# Shaping a minibinder against a ribbon-helix-helix protein

Our target was a ribbon-helix-helix domain-containing protein from Labrys, or possibly one domain of it: MPSRLQNHRVWLNGRETDLKLEAGFWAALAQIARKQRRSVECLLCELEEARPRRGLRSAVIEFVLSNA

We began with this 81-residue minibinder: MSKKEKLIEFALDILASLDEEESREDAIIALELVLKEAKKEGIDLEELVEEIKARASPEYGPPIKEMIEEIKRLAKKLEKQ

Let's walk around the site. On the binder's first helix, K3 reached the target's C-terminal end, F10 lay against a hydrophobic patch, and D13, A16 and E20 met target R4 or L5. After a short loop, the second helix ran along the target from R54 to L65.

Every structure and binding outcome here was computed by a predictive model, and none was measured. Each mutant was built on, and compared with, the best design up to that point, which I'll call the reference. Mutations always refer to the binder.

## The first helix and the connecting loop

The first mutant, F10M with E20D, underperformed the starting design in silico. F10 had rested against target F25, A28, V64 and L65, and methionine kept all but A28. E20 had hydrogen-bonded to the backbone of target L5, whereas the shorter aspartate found no steady partner. Either loss could have mattered.

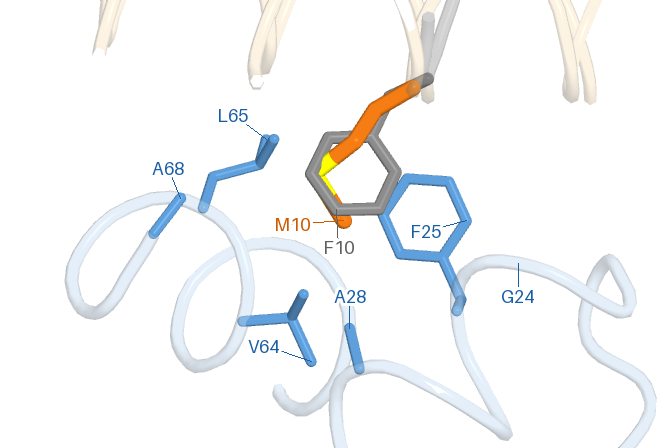
F10M among target F25, A28, V64 and L65, with the old side chain gray, the new one orange and target residues blue. Here and below, any dashes link polar atoms that lie close in one sampled model; the discussion ignores those that don't recur across predictions.

E22V with K36P was predicted to bind far more weakly. Binder E22 had touched target L5 and formed a salt bridge with R57, while K36 had sat near the like-charged target R54. The mutant could not be placed reliably. Proline inside the second helix was a plausible culprit, since it cannot donate a backbone hydrogen bond.

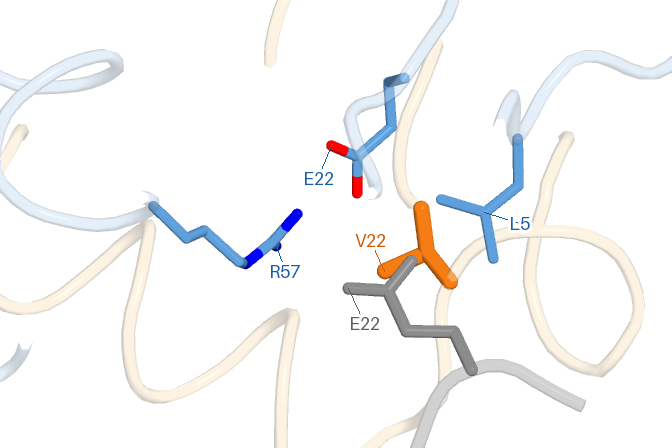
E22V laid onto the earlier pose, beside target L5, E22 and R57.

With E20D and E22L, the modelled interface improved, and this mutant became the reference. D20 now touched and hydrogen-bonded to target S3, and bonded to the backbone of R4 as well as L5. L22 kept the contact with target L5, giving up the R57 salt bridge but removing a negative charge near the target's own E22. Binder L33 lost contact with target E62. Less repulsion and richer hydrogen bonding may both have helped. Notice that the same aspartate had found no partner in the first mutant, so its surroundings seemed to matter.

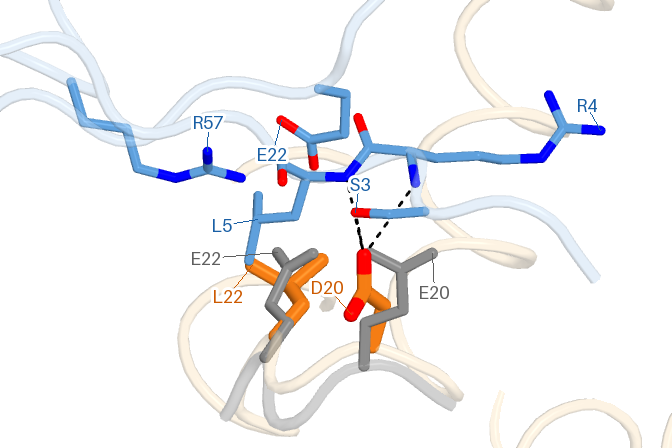
E20D and E22L with target S3, R4, L5, E22 and R57.

K3R with F10P was expected to be a much weaker binder. K3 had hydrogen-bonded to the backbone of target L65 and A68, but no trustworthy pose emerged to show what arginine did. Proline removed the aromatic ring from the hydrophobic patch and probably disturbed the first helix too.

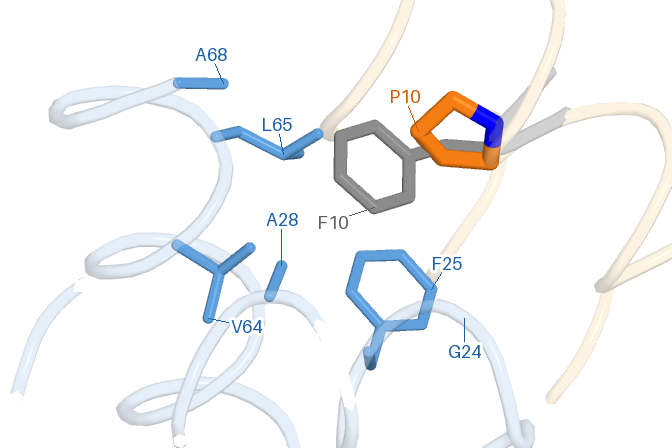
F10P superimposed on the earlier pose, near target F25, A28, V64 and L65.

## The second helix and the ends of the first

I29T and L33H together were predicted to impair binding severely. I29 had only grazed target R54 and S58, whereas L33 had nestled against S58 and I61. The mutant's placement was uncertain, so I can only infer that the more polar side chains suited this face poorly, perhaps especially histidine beside target I61.

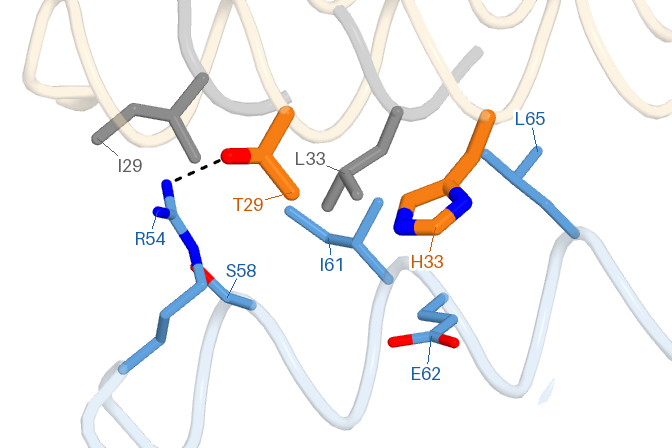
L33H and I29T facing target R54, S58, I61, E62 and L65.

A16V with I29L performed about the same in silico, and the reference stayed. Valine touched target R4 as alanine had, and leucine skimmed R54. These positions appeared to tolerate conservative hydrophobic swaps without gaining from them.

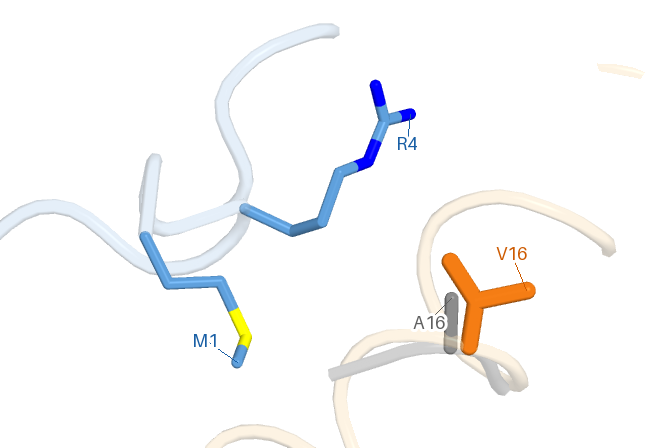
A16V beside target M1 and R4.

K3R returned, this time with D26G, and the mutant underperformed badly in silico. It had no dependable pose. Arginine may have failed to reproduce the hydrogen bonds of K3 to the target's tail. D26 had only brushed target R57, but flexible glycine could have loosened the second helix.

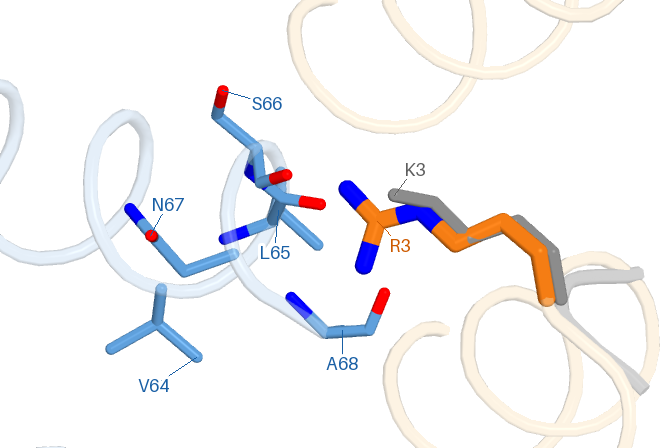
K3R overlaid on the earlier pose, with target V64 through A68.

For K3S with F10I, the prediction was much weaker binding, again without a settled arrangement. Serine was probably too short to reach the target backbone that lysine had bonded to. Isoleucine is hydrophobic, but its branched shape may have covered the patch around target F25 less well than a flat ring.

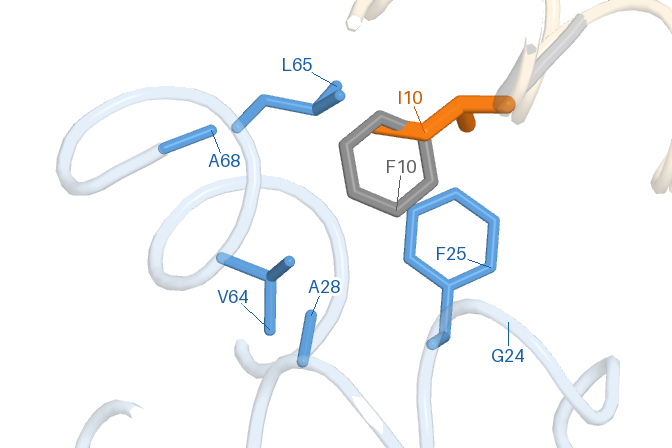
F10I placed on the earlier pose, among target F25, A28, V64 and L65.

K3L with A16Q was also expected to be a far weaker binder, and its contacts could not be read with confidence. Leucine's side chain cannot make the hydrogen bonds of K3, and glutamine added bulk where alanine had met target R4. Every replacement of K3 had now fared poorly, though always alongside another mutation.

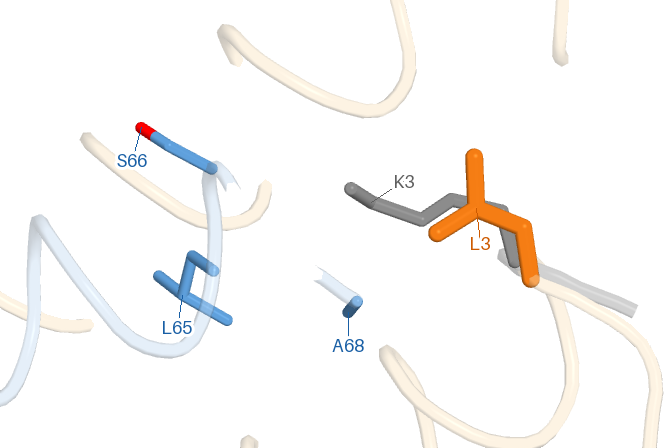
K3L near target L65, S66 and A68.

## The target's N-terminal segment and the F25 patch

Under S17A and D20E, the modelled interface deteriorated sharply. Position 17 had made only glancing contacts, and alanine retained just the one with target E22. Glutamate at 20 lost the hydrogen bonds to target S3, R4 and L5, while binder A16 and L22 came away from R4 and L5, respectively. This suggested that aspartate fitted better in this background, although the missing serine hydroxyl might have contributed.

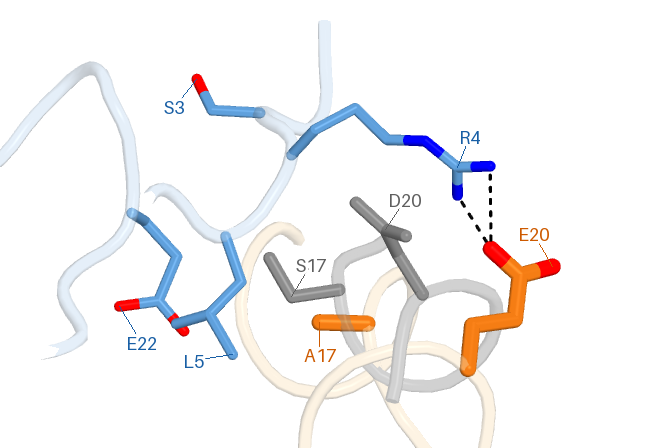
D20E and S17A with target S3, R4, L5 and E22.

A16S with D19Q left predicted binding essentially unchanged, and neither was kept. Serine touched target R4 more lightly than alanine had, and position 19 had no lasting contact before or after. Binder D20 lost its bond to the backbone of target L5, apparently at little cost.

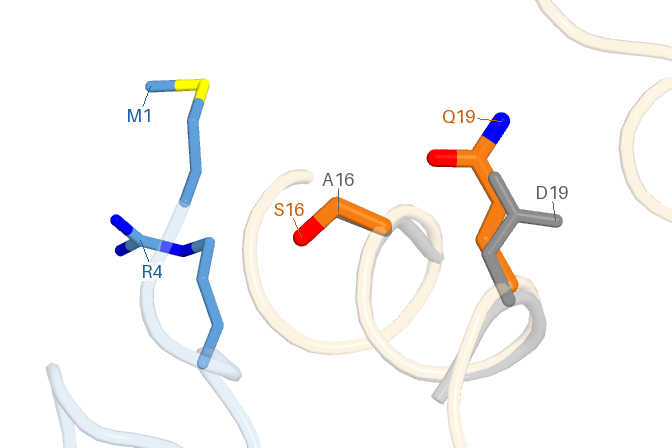
A16S and D19Q near target M1 and R4.

Next came F10W with E21Q, which greatly underperformed in silico. E21 had hardly met target L5, whereas F10 had sat right against the hydrophobic patch. Tryptophan may have been too large there, but without a credible pose that remained a guess.

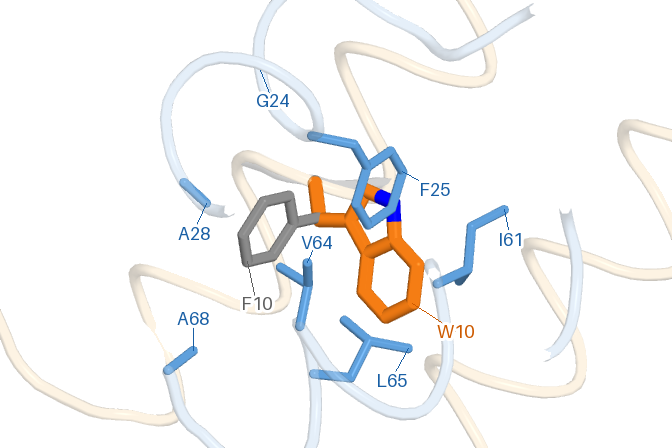
F10W set onto the earlier pose, with target F25, A28, I61, V64 and L65.

I14L with E32K was predicted to bind much more weakly. Leucine kept the contact with target F25 and added one with target E22. The charge reversal, however, removed the salt bridge between binder E32 and target R54. Farther off, A16 lost its packing against target R4, and D20 its bonds to the R4 and L5 backbone. The broken charge pair was one likely contributor, and a shift of the first helix was another possibility.

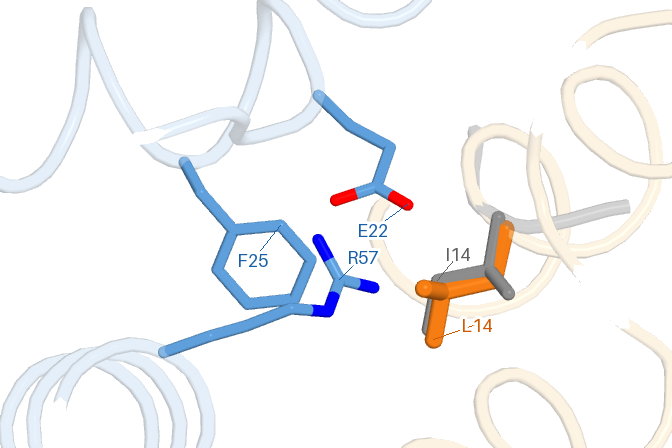
I14L beside target E22, F25 and R57.

Combining L22F with D26T was expected to give a far weaker binder, and no convincing complex emerged. L22 had leaned on target L5, with D26 just reaching R57. The ring may have crowded the loop, or threonine, a relatively poor helix former, may have unsettled the second helix.

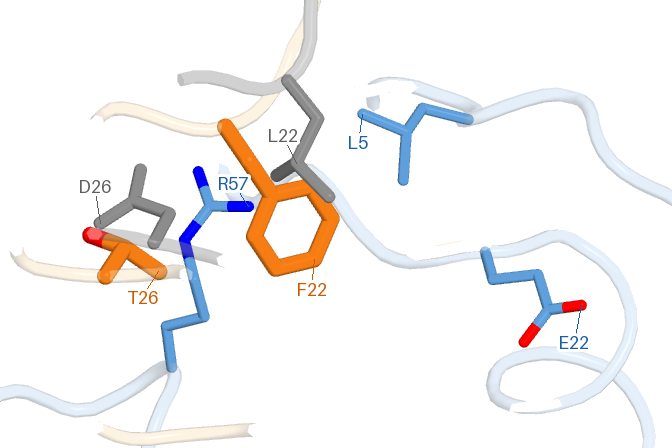
L22F and D26T laid over the earlier pose, near target L5, E22 and R57.

F10L with S17N was predicted to impair binding greatly. Leucine touched target G24 and F25 but no longer A28, V64 or L65. Asparagine packed against target R4 and L5 and bonded to the L5 backbone, yet D20 lost its bonds to both backbones and A16 its R4 contact. The new contacts evidently did not make up for the old ones.

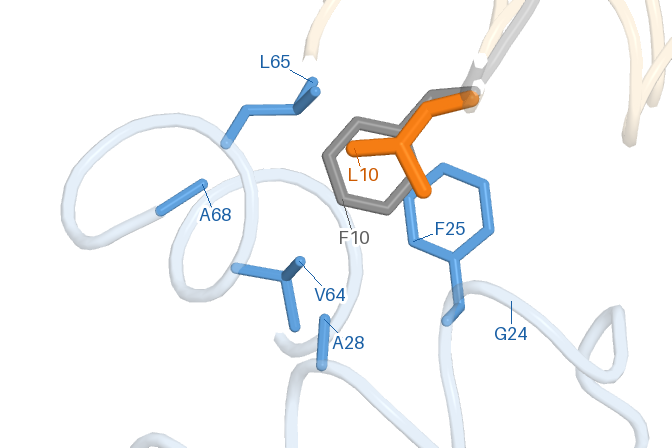
F10L among target G24, F25, A28, V64 and L65.

## Around target E22 and G24

D13E with E21G outperformed the reference in silico and took its place. Like aspartate, E13 lay against target E22 and hydrogen-bonded to the G24 backbone, though it lacked the salt bridge with R4. Position 21 still only grazed target L5. Elsewhere, binder K3 gained a bond to the backbone of target S66 and packing against A68, and the backbone of A16 bonded to target R4. D20 lost its bonds to target S3 and L5. The first helix may have settled a little differently, but I cannot credit either mutation alone.

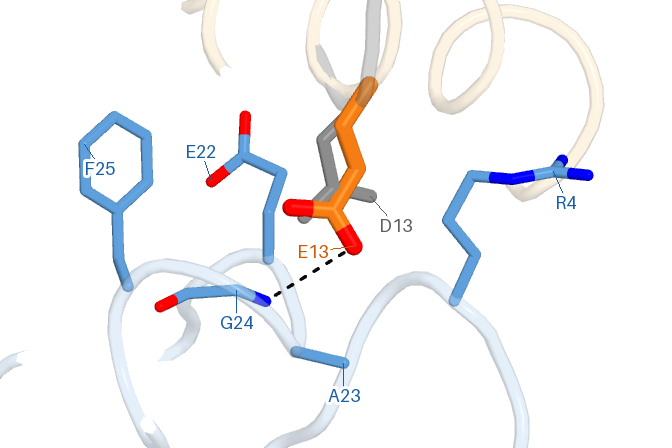
D13E with target R4, E22, A23, G24 and F25.

E13M with L22M was predicted to bind more weakly than this new reference. M13 touched target E22, G24 and F25 but gave up the G24 hydrogen bond, while M22 still met target L5. Binder D20 lost the salt bridge it had with target R4. Those polar losses perhaps outweighed the contacts gained by binder L7, D20 and D26 with target L65, L5 and R57, respectively.

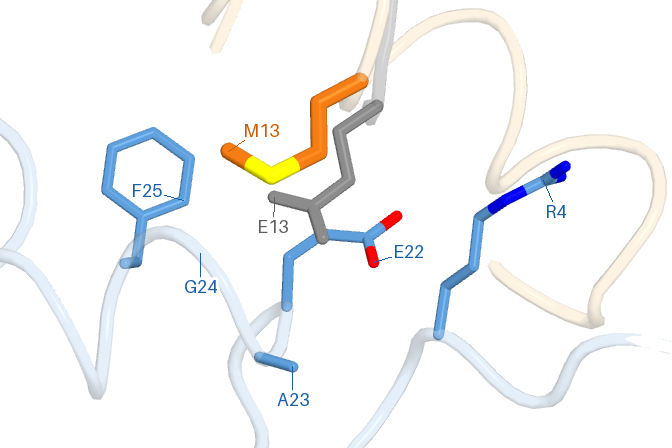
E13M with target R4, E22, G24 and F25.

## The whole interface

The best design carried D13E, E20D, E21G and E22L: MSKKEKLIEFALEILASLDDGLSREDAIIALELVLKEAKKEGIDLEELVEEIKARASPEYGPPIKEMIEEIKRLAKKLEKQ

It was predicted to bind more tightly than the starting design, and its interface was modelled with confidence.

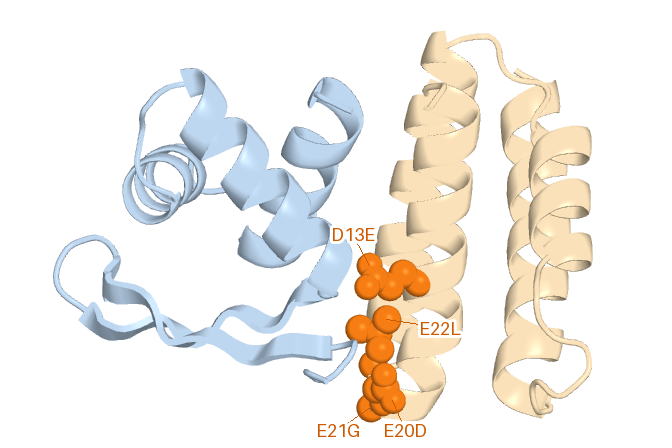
The whole final complex, with the target pale blue, the binder pale orange and side chains that differ from the start as orange spheres.

So what did this target want? Along the binder's first helix, the predictions favored lysine at 3 to bond to the target's C-terminal backbone, and phenylalanine at 10 to span target F25, A28, V64 and L65, with I14 alongside. They favored a hydrogen-bonding carboxylate at 13 near target G24, best as glutamate paired with glycine at 21. Toward target R4 and L5, they preferred aspartate at 20 together with leucine at 22. On the second helix, the favored design kept acidic E32 opposite target R54, and hydrophobic L33 and V34 against target I61 and L65. Binder positions 16, 19 and 29 tolerated some modest changes.

The predictions disfavored mutants that put proline or glycine into these helices, replaced K3 or F10, reversed the charge at 32, or put histidine at 33. Because the mutations always came in pairs, each of these preferences remained an inference about any single position.